# Antibody Fv variants against a KTSC domain-containing protein

The target is a KTSC domain-containing protein.

Target sequence: MRPREEFFSREDRYSLGFDDESGRYVVSSPVSTGVVDYEEYFELTASQYAQMLADPATAVTFIEECRRREHDDLLMQQPGWNRGTPV

Starting Fv sequence: VH: QVQLVQSGAEVKKPGASVKVSCKAFGYTFTKYIMHWVRQAPGQGLEWVGWIAIAIGVTNYAQKFQGRVTMTRDTSISTAYMELSRLRSDDTAVYYCARTQYGRTELDIWGQGTMVTVSS VL: DIQMTQSPSSVSASVGDRVTIACRASESIKKRLNWYQQRPGKAPQLLIYAADNLHSGVPSRFSGSGSGTDFTLTINSLQPEDFATYYCQQVSKIIFTFGGGTKLEIK

The predicted pose of the binder on its target:
């Protein structure tokens, strides 16, 4: 999955973008297995996406919840047996 | 040069509506959030709401819910704020101001539009 | 909603003076606070973002400090152009709140 990136936060290590194939807004953050680094993508409503662009604190709160695995129902790609941990 | 240019002053009767425009110059309009802020004569600043230009999603202060509508036309780089059912206490200068994605500061402001509501 | 209290509401000072303006939030907003200057008859202008970062082109006599609930704008060696109204703005939630303003007048 390679969404069109609209915004990237170096400090808080997340990206906001749009996935043309699914027609969905997404937030993503990096994870690692120790061997492989990859991005986990979470589906957003248009309202959530706009709020995160306008208010970085809202984005950080949501992504920290994602890092605690509190939004796994929003994952665009289901994790395999060796799921990475937040980096 | 980066600037925001607003429409001219308006005089309205109570119960009417007003639509203020804000035209953007010198930057990529769709990569910003537009805020609207008002200031009654002799008073402080009051946030009205914002619109995410690229996708048209809005967020309004509770006080203005149901009376304010923020829109934009990306083909002419212009944002709009419409306020309906005007009252005398809506008399104020109305400013547009932009914020870069991922930031919160209002770094460029329009010159303001005076809206006067009187009988 | 987060309430923002500015003090004093007005202050009289002379050119060359040092002035301190306070802004207090009703709950912690970390460093999520901006300062604006508004000269009479003009639109506001950004001075400081994230509590203590000077916006580009703002003279070094302006400084911001604070974190949590208590914030300060300091102007060293006042100049004639600094006589204006100053506003703080909290940006910790998606609904933004301005302080009531502090009018800085020439003594």
């Amino acid at each position: 999955m390679r969404p069109r990136e609209e915004f990237f936060s170096r400090e808080d290590r997340y990206s906001l973008g749009f996935d043309d194939e699914s027609g969905r807004y997404v937030v993503s953050s990096p994870v690692s297995t120790g061997v492989v680094d990859y991005e986990e993508y979470f589906e957003l409503t248009a309202s959530q996406y706009a709020q995160m662009l306008a208010d970085p604190a809202t984005a950080v709160t949501f992504i920290e919840e994602c890092r605690r695995r509190e939004h796994d129902d929003l994952l665009m790609q289901q994790p395999g047996w060796n799921r990475g941990t937040p980096v | 040069q980066v600037q925001l240019v607003q429409s001219g002053a308006e005089v309205k009767k109570p119960g009417a509506s007003v639509k203020v425009s804000c035209k953007a110059f010198g930057y990529t309009f769709t990569k910003y959030i537009m805020h609207w802020v008002r200031q009654a004569p002799g008073q402080g600043l009051e946030w009205v709401g914002w619109i995410a230009i690229a996708i048209g999603v809005t967020n309004y202060a509770q006080k203005f819910q149901g009376r304010v509508t923020m829109t934009r036309d990306t083909s002419i780089s212009t944002a709009y704020m419409e306020l309906s059912r005007l009252r005398s206490d809506d008399t104020a200068v109305y400013y547009c101001a932009r914020t870069q994605y991922g930031r919160t500061e209002l770094d460029i402001w329009g010159q303001g539009t005076m809206v006067t509501v009187s009988s | 909603d987060i309430q923002m209290t500015q003090s004093p509401s007005s202050v009289s000072a002379s050119v060359g003076d040092r002035v301190t303006i306070a802004c207090r939030a009703s709950e912690s907003i970390k460093k999520r606070l901006n300062w604006y200057q508004q000269r009479p008859g003009k639109a506001p202008q950004l001075l400081i973002y994230a509590a203590d970062n000077l916006h580009s082109g703002v003279p070094s006599r302006f400084s911001g400090s604070g974190s949590g609930t208590d914030f300060t704008l300091t102007i060293n060696s006042l100049q004639p152009e600094d006589f204006a109204t100053y506003y703080c703005q909290q940006v910790s939630k998606i609904i933004f709140t301005f302080g009531g303003g502090t009018k800085l007048e020439i003594k």

All structures and shifts in binding described here are computational predictions, with none observed in an experiment.

## The heavy-chain loops and light-chain Phe96

The heavy-chain Ile55 to Phe variant (numbering runs sequentially along each chain) has an estimated affinity lower than that of the running best, here the starting design. Ile55, in CDR-H2, rests against Tyr25 on a target strand and Tyr49 and Ala50 on a target helix. The Phe variant cannot be placed reliably, so its contacts are unknown. A flat, rigid ring may fit this junction less well than a compact branched side chain.

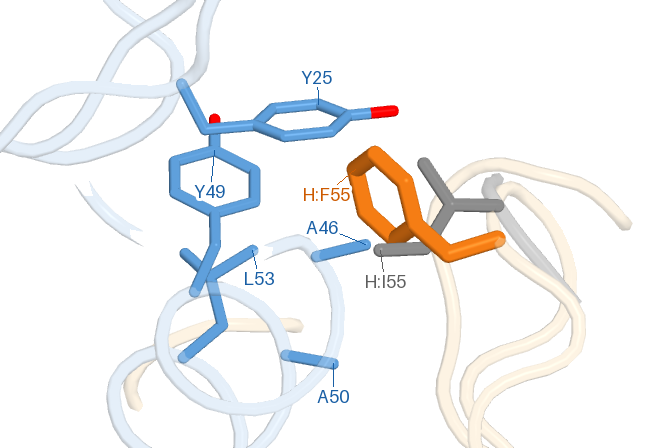
Heavy-chain Ile55 to Phe near target Tyr25, Tyr49 and Ala50, with the old side chain gray, the new one orange and target residues blue. In every panel, a dashed line is a polar contact in that particular model; a bond that most other predictions lack is treated as absent in the text.

With heavy-chain Gln100 changed to Glu, binding is expected to decrease relative to the running best. This CDR-H3 glutamine has no consistent contact with the target, and the variant's binding geometry is uncertain, so contacts do not explain the loss. Glu has nearly the shape of Gln, which points to the added negative charge or the lost hydrogen-bond donor.

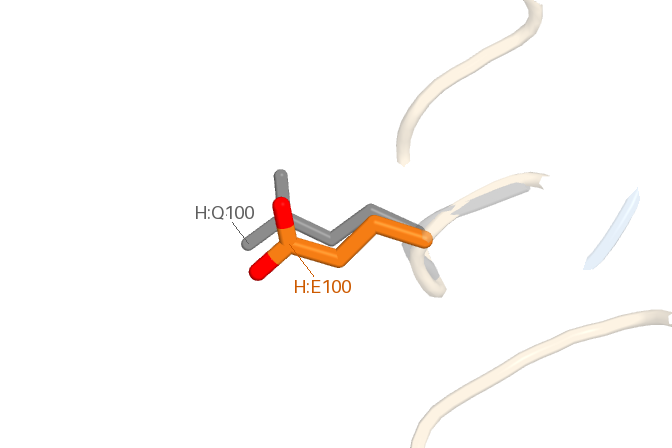
Heavy-chain Gln100 to Glu, with no target residue near enough to draw.

Going by the model, heavy-chain Ala52 to Trp likely diminishes binding a great deal. Ala52 in CDR-H2 only grazes target Ala50, and no dependable arrangement emerges with Trp. A faint contact need not mean spare room: the methyl group may sit where an indole cannot fit.

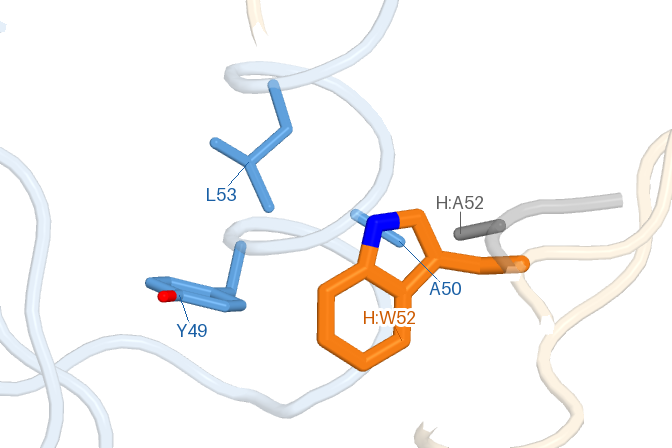
Heavy-chain Ala52 to Trp beside target Tyr49, Ala50 and Leu53.

For heavy-chain Thr104 to Phe, the predicted verdict is an impaired binder compared with the running best. Thr104 in CDR-H3 lies against target Pro56, while the placement of Phe is unresolved. Aromatic rings often stack well on proline, but this loop may lack the space or angle for it.

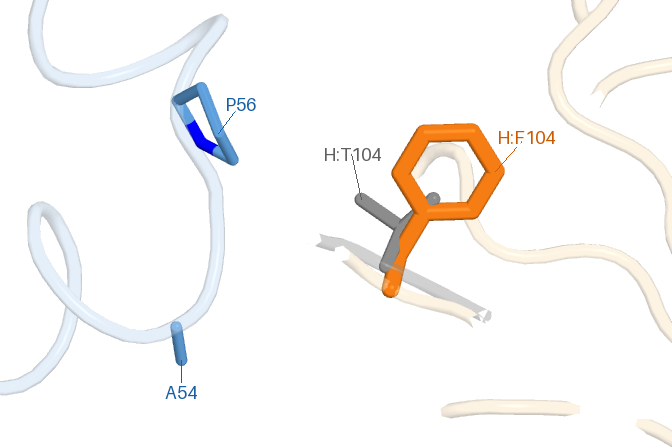
Heavy-chain Thr104 to Phe beside target Ala54 and Pro56.

Predicted affinity after light-chain Phe96 to Val is reduced from that of the running best. Phe96 in CDR-L3 makes only glancing contact with target Ala54, and the Val variant gives no trustworthy complex. This end of CDR-L3 commonly sits between the two variable domains, so the ring may matter as support for the binding surface.

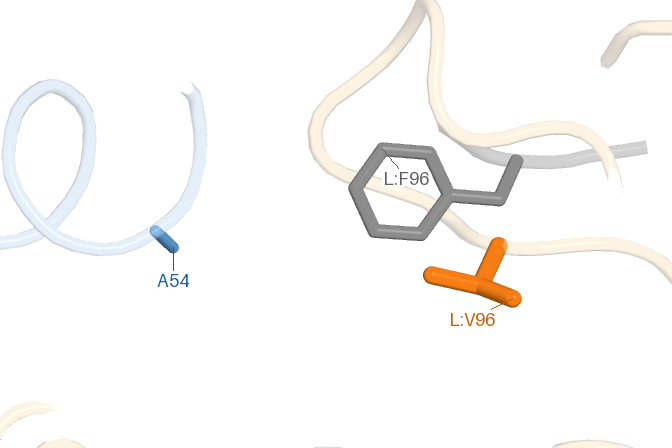
Light-chain Phe96 to Val near target Ala54.

The heavy-chain Arg103 to Trp variant's affinity is estimated to be far lower than that of the running best. Arg103 in CDR-H3 just brushes target Ala54 and Pro56, and where Trp would settle is unclear. Such light contacts hardly account for the drop. Replacing a flexible, charged side chain with a bulky ring could instead disturb the loop, whose neighboring Gly102 hydrogen bonds to target Leu53.

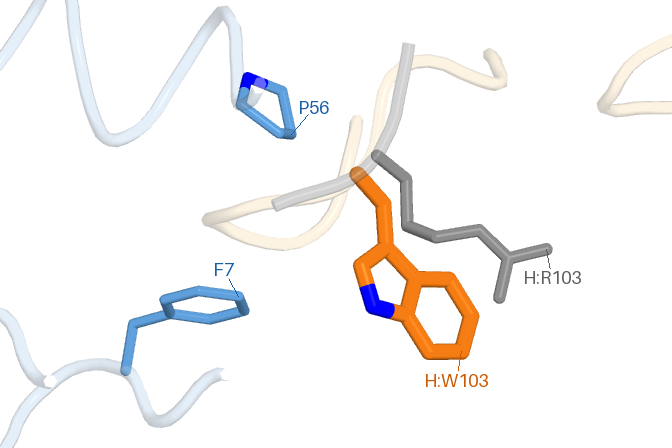
Heavy-chain Arg103 to Trp near target Phe7 and Pro56.

Once heavy-chain Ile55 is changed to Tyr, binding is expected to fall relative to the running best. No reliable picture shows what replaces the isoleucine's contacts with target Tyr25, Tyr49 and Ala50. Tyr and Phe fare alike, suggesting that their shared ring is the difficulty, even next to aromatic target residues.

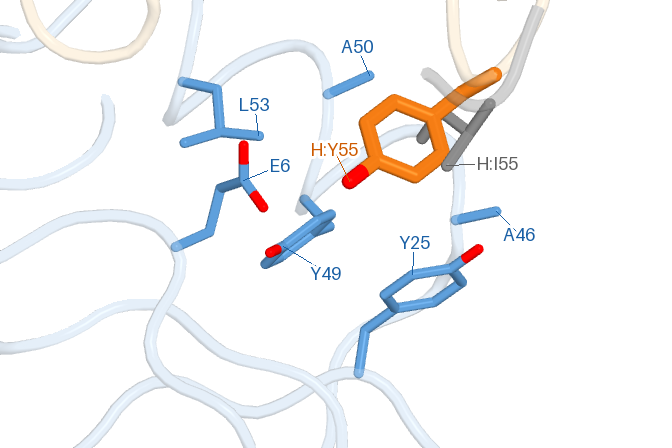
Heavy-chain Ile55 to Tyr among target Glu6, Tyr25, Tyr49 and Ala50.

## CDR-L3 and target Asp55

According to the model, light-chain Lys93 to Asn likely enhances binding over the running best. Both side chains only skim Asp55, a target loop residue, so the contacts offer no clear reason. Lysine near aspartate looks attractive on paper, but no salt bridge is modelled here, and Asn may simply suit the turn of CDR-L3 better. Asn93 is carried forward.

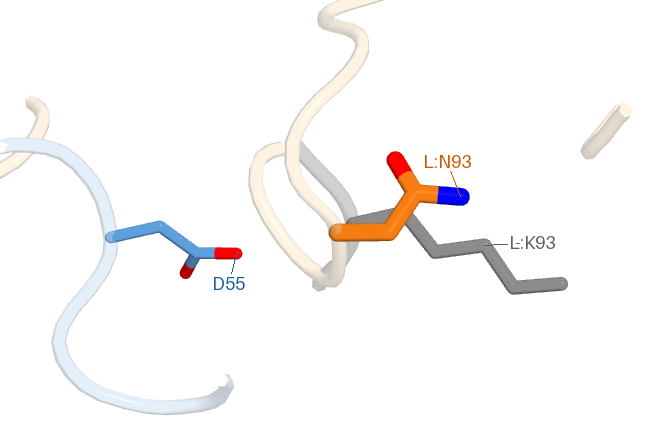
Light-chain Lys93 to Asn beside target Asp55.

The computed verdict on light-chain Val91 to Tyr is an improved binder relative to the running best. Val91 scarcely reaches target Asp55, whereas Tyr91 lies against both Ala54 and Asp55. Elsewhere, light-chain Asn93 gains a backbone hydrogen bond to Asp55, and heavy-chain Val57 loses a contact with target Ser47. The larger side chain plausibly fills a gap where the target helix gives way to the loop. The running best now carries Tyr91 and Asn93.

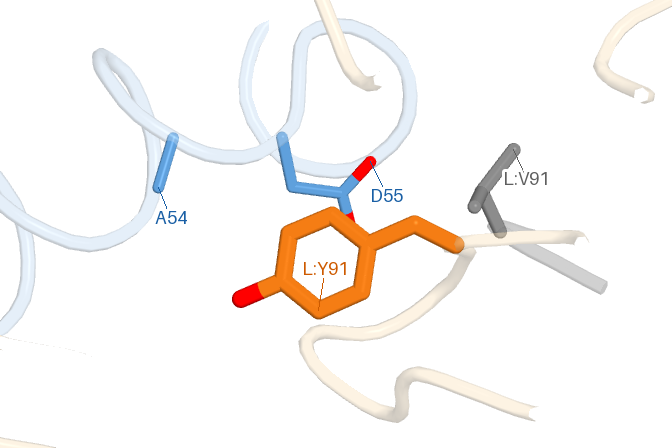
Light-chain Val91 to Tyr beside target Ala54 and Asp55.

## CDR-H3 and CDR-H2 along the target helices

After heavy-chain Gln100 to His, predicted affinity is sharply reduced from the running best. Gln100 now has a marginal contact with target Leu53, and His makes no lasting contact at all. That difference seems too small to explain the result. Since Glu also fares poorly, glutamine may have a role in shaping CDR-H3.

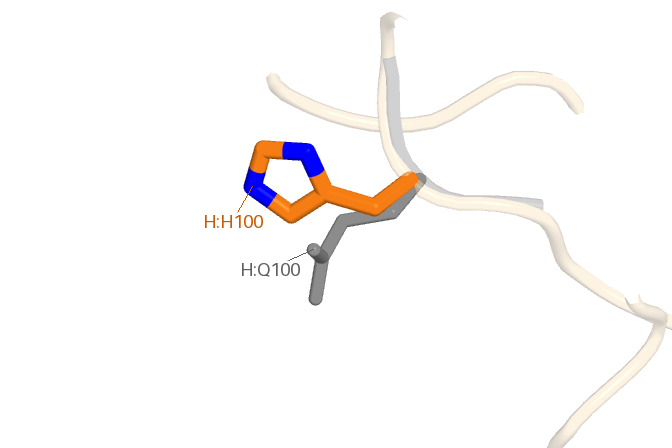
Heavy-chain Gln100 to His, with no target residue within drawing distance.

The heavy-chain Thr104 to Leu variant is estimated to have much lower affinity than the running best. In this background Thr104 sits lightly against target Ala54 and Pro56, and the Leu variant finds no well-defined fit. Leu adds bulk while removing both the hydroxyl and the branch next to the backbone, any of which could matter.

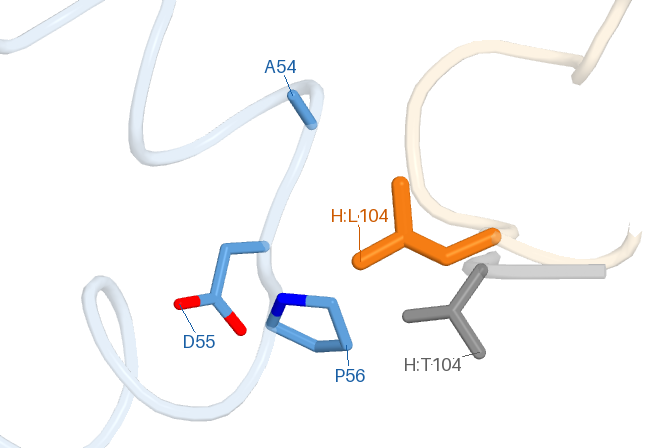
Heavy-chain Thr104 to Leu, superimposed on the earlier design's pose, near target Ala54, Asp55 and Pro56.

With heavy-chain Val57 changed to Ala, binding is expected to drop steeply relative to the running best. Val57 in CDR-H2 covers target Ala46 and Ala50, one helical turn apart. The Ala variant's contacts cannot be assigned with confidence. Because those target alanines project so little, the binder probably has to supply the reach, and a lone methyl group may fall short.

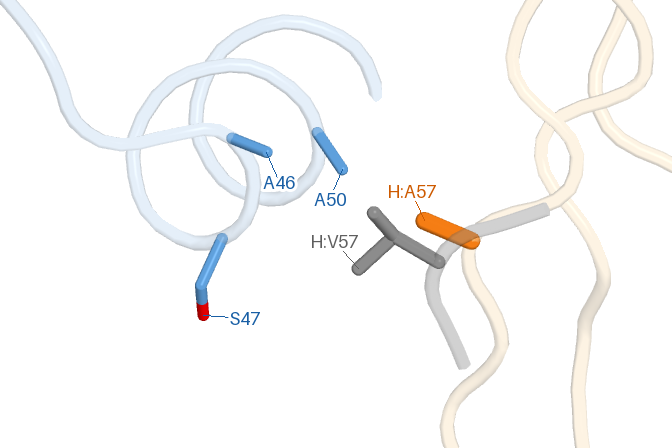
Heavy-chain Val57 to Ala facing target Ala46, Ser47 and Ala50.

The model suggests that heavy-chain Thr104 to Tyr greatly diminishes binding compared with the running best. Threonine's slight contacts with target Ala54 and Pro56 give way to an uncertain arrangement. Phe, Leu and Tyr all lose ground here, and Tyr does so despite having a hydroxyl, so limited space is a reasonable common explanation.

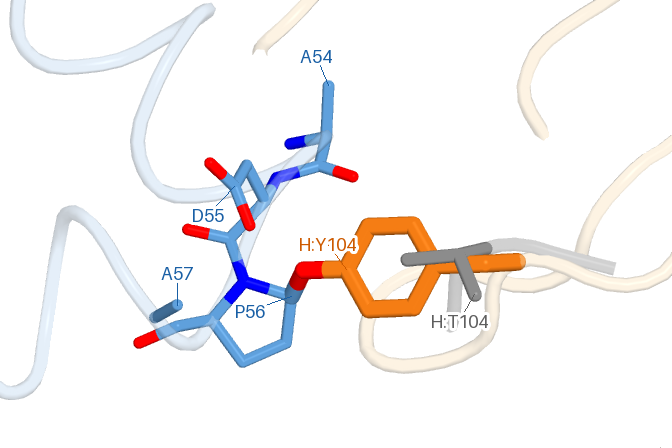
Heavy-chain Thr104 to Tyr near target Ala54, Asp55, Pro56 and Ala57.

## Backbone contacts in CDR-L3 and CDR-H3

For light-chain Ile94 to Gly, the modelled verdict is a greatly improved binder over the running best. Ile94 presses against target Gln51 and Asp55 and makes a backbone hydrogen bond to Asp55. Gly keeps the bond and gives up the packing, while heavy-chain Ile55 loses its contact with target Ala50.

Lost contacts do not by themselves explain a gain. One reading is that the branched hydrophobic side chain crowds a polar patch, and another is that glycine lets the loop hold its hydrogen bond with less strain. Gly94 joins Tyr91 and Asn93 in the running best.

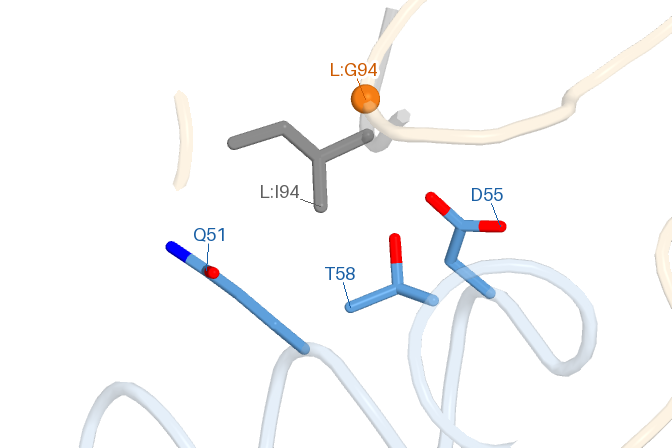
Light-chain Ile94 to Gly near target Gln51, Asp55 and Thr58.

Computed affinity after heavy-chain Gly102 to Ile is far below that of the running best. Gly102 forms a backbone-to-backbone hydrogen bond with target Leu53, and the Ile variant has no convincing placement. Such a bond brings the two main chains close together, so a branched side chain probably obstructs the approach or disfavors the required loop shape.

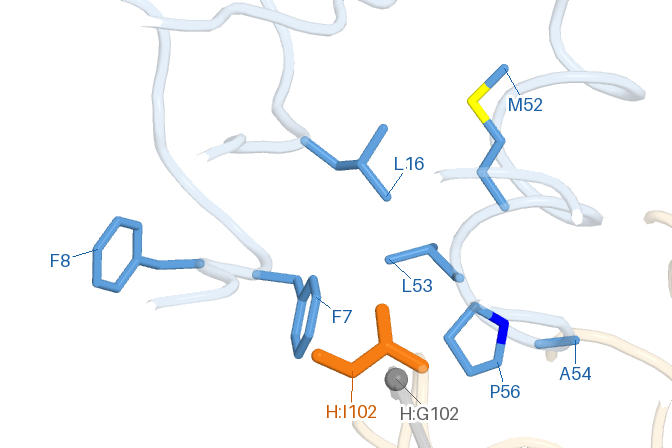
Heavy-chain Gly102 to Ile, superimposed on the earlier design's pose, with target residues including Phe7, Met52, Leu53 and Pro56.

## The heavy chain around target Ala54

The heavy-chain Ile33 to Val variant's affinity is estimated to be much lower than that of the running best. Ile33 in CDR-H1 spans target Leu53 and Ala54, but Val reaches only Ala54. Light-chain Tyr91 also loses its packing against Ala54, although heavy-chain Ile55 regains target Ala50. Removing a single carbon thus seems to alter how both chains sit on the helix.

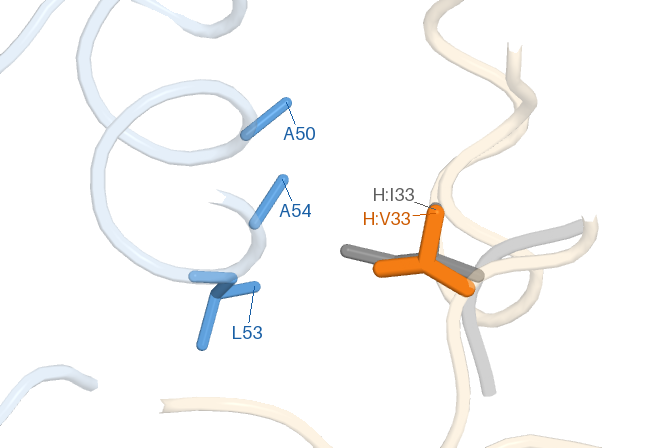
Heavy-chain Ile33 to Val facing target Ala50, Leu53 and Ala54.

When heavy-chain Arg103 is changed to Lys, binding is expected to stay about level with the running best. Each residue makes only fleeting contact with target Ala54. Taken with the Trp result, this suggests that a long, flexible, positive side chain suffices, without any special need for arginine. The running best keeps Arg103.

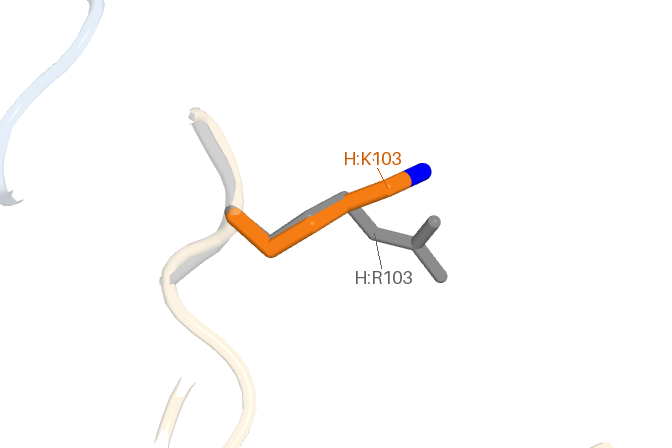
Heavy-chain Arg103 to Lys, with no target residue close enough to appear.

From what the model says, heavy-chain Thr99 to Gln likely leaves binding about where the running best has it. Thr99 in CDR-H3 has no persistent target contact, while Gln reaches the backbone of target Ala54 and forms a hydrogen bond. The cost of stripping water from the amide and ordering a longer side chain may cancel the benefit. Thr99 stays.

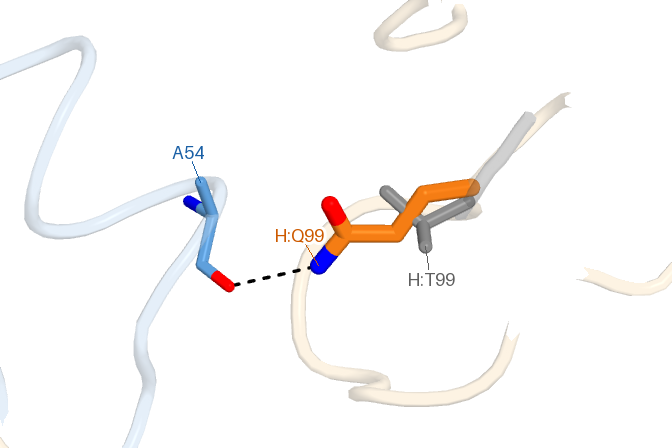
Heavy-chain Thr99 to Gln near target Ala54.

## The interface as a whole

The best design overall combines light-chain Val91 to Tyr, Lys93 to Asn and Ile94 to Gly with an unchanged heavy chain. It is predicted to bind far better than the starting design, and its interface is modelled with confidence.

Final sequence: VH: QVQLVQSGAEVKKPGASVKVSCKAFGYTFTKYIMHWVRQAPGQGLEWVGWIAIAIGVTNYAQKFQGRVTMTRDTSISTAYMELSRLRSDDTAVYYCARTQYGRTELDIWGQGTMVTVSS VL: DIQMTQSPSSVSASVGDRVTIACRASESIKKRLNWYQQRPGKAPQLLIYAADNLHSGVPSRFSGSGSGTDFTLTINSLQPEDFATYYCQQYSNGIFTFGGGTKLEIK

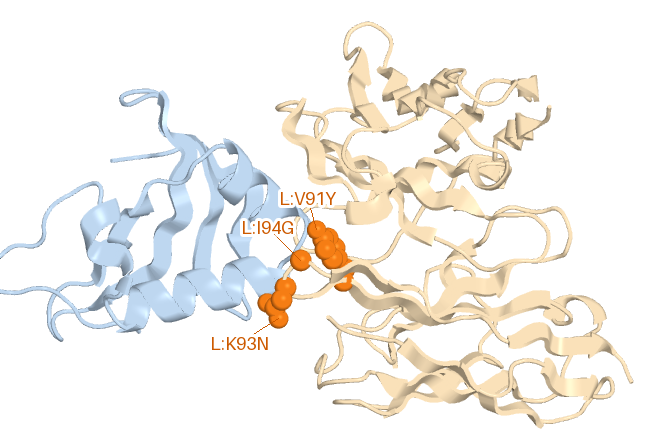
The whole final complex, with the target pale blue, the binder pale orange and the side chains that differ from the start as orange spheres.

The predictions favor closely fitted hydrophobic side chains over the target's alanine-rich helix. On the heavy chain, Ile33 covers target Leu53 and Ala54, Val57 covers Ala46 and Ala50, and Ile55 meets Tyr25 and Tyr49. Heavy-chain Gly102 supplies the backbone bond to Leu53, and the compact Thr104 sits against Pro56.

Several other residues take part but are never varied, so their alternatives are unknown. Heavy-chain Trp50 lies over target Ala50, Gln51 and Ala54, heavy-chain Tyr101 meets Phe7 and Leu53, heavy-chain Lys31 forms a salt bridge with Glu6, and light-chain Arg32 rests on Ala57.

Around target Asp55, the predictions favor a light-chain loop that offers backbone hydrogen bonds from Asn93 and Gly94, with Tyr91 packing alongside and Phe96 retained. They also favor keeping heavy-chain Gln100 and either Arg or Lys at heavy-chain position 103, despite how little these touch the target.

What the predictions disfavor is shortening heavy-chain Ile33 or Val57, placing aromatic rings at heavy-chain positions 52, 55 or 103, or adding bulk at heavy-chain Gly102 or Thr104.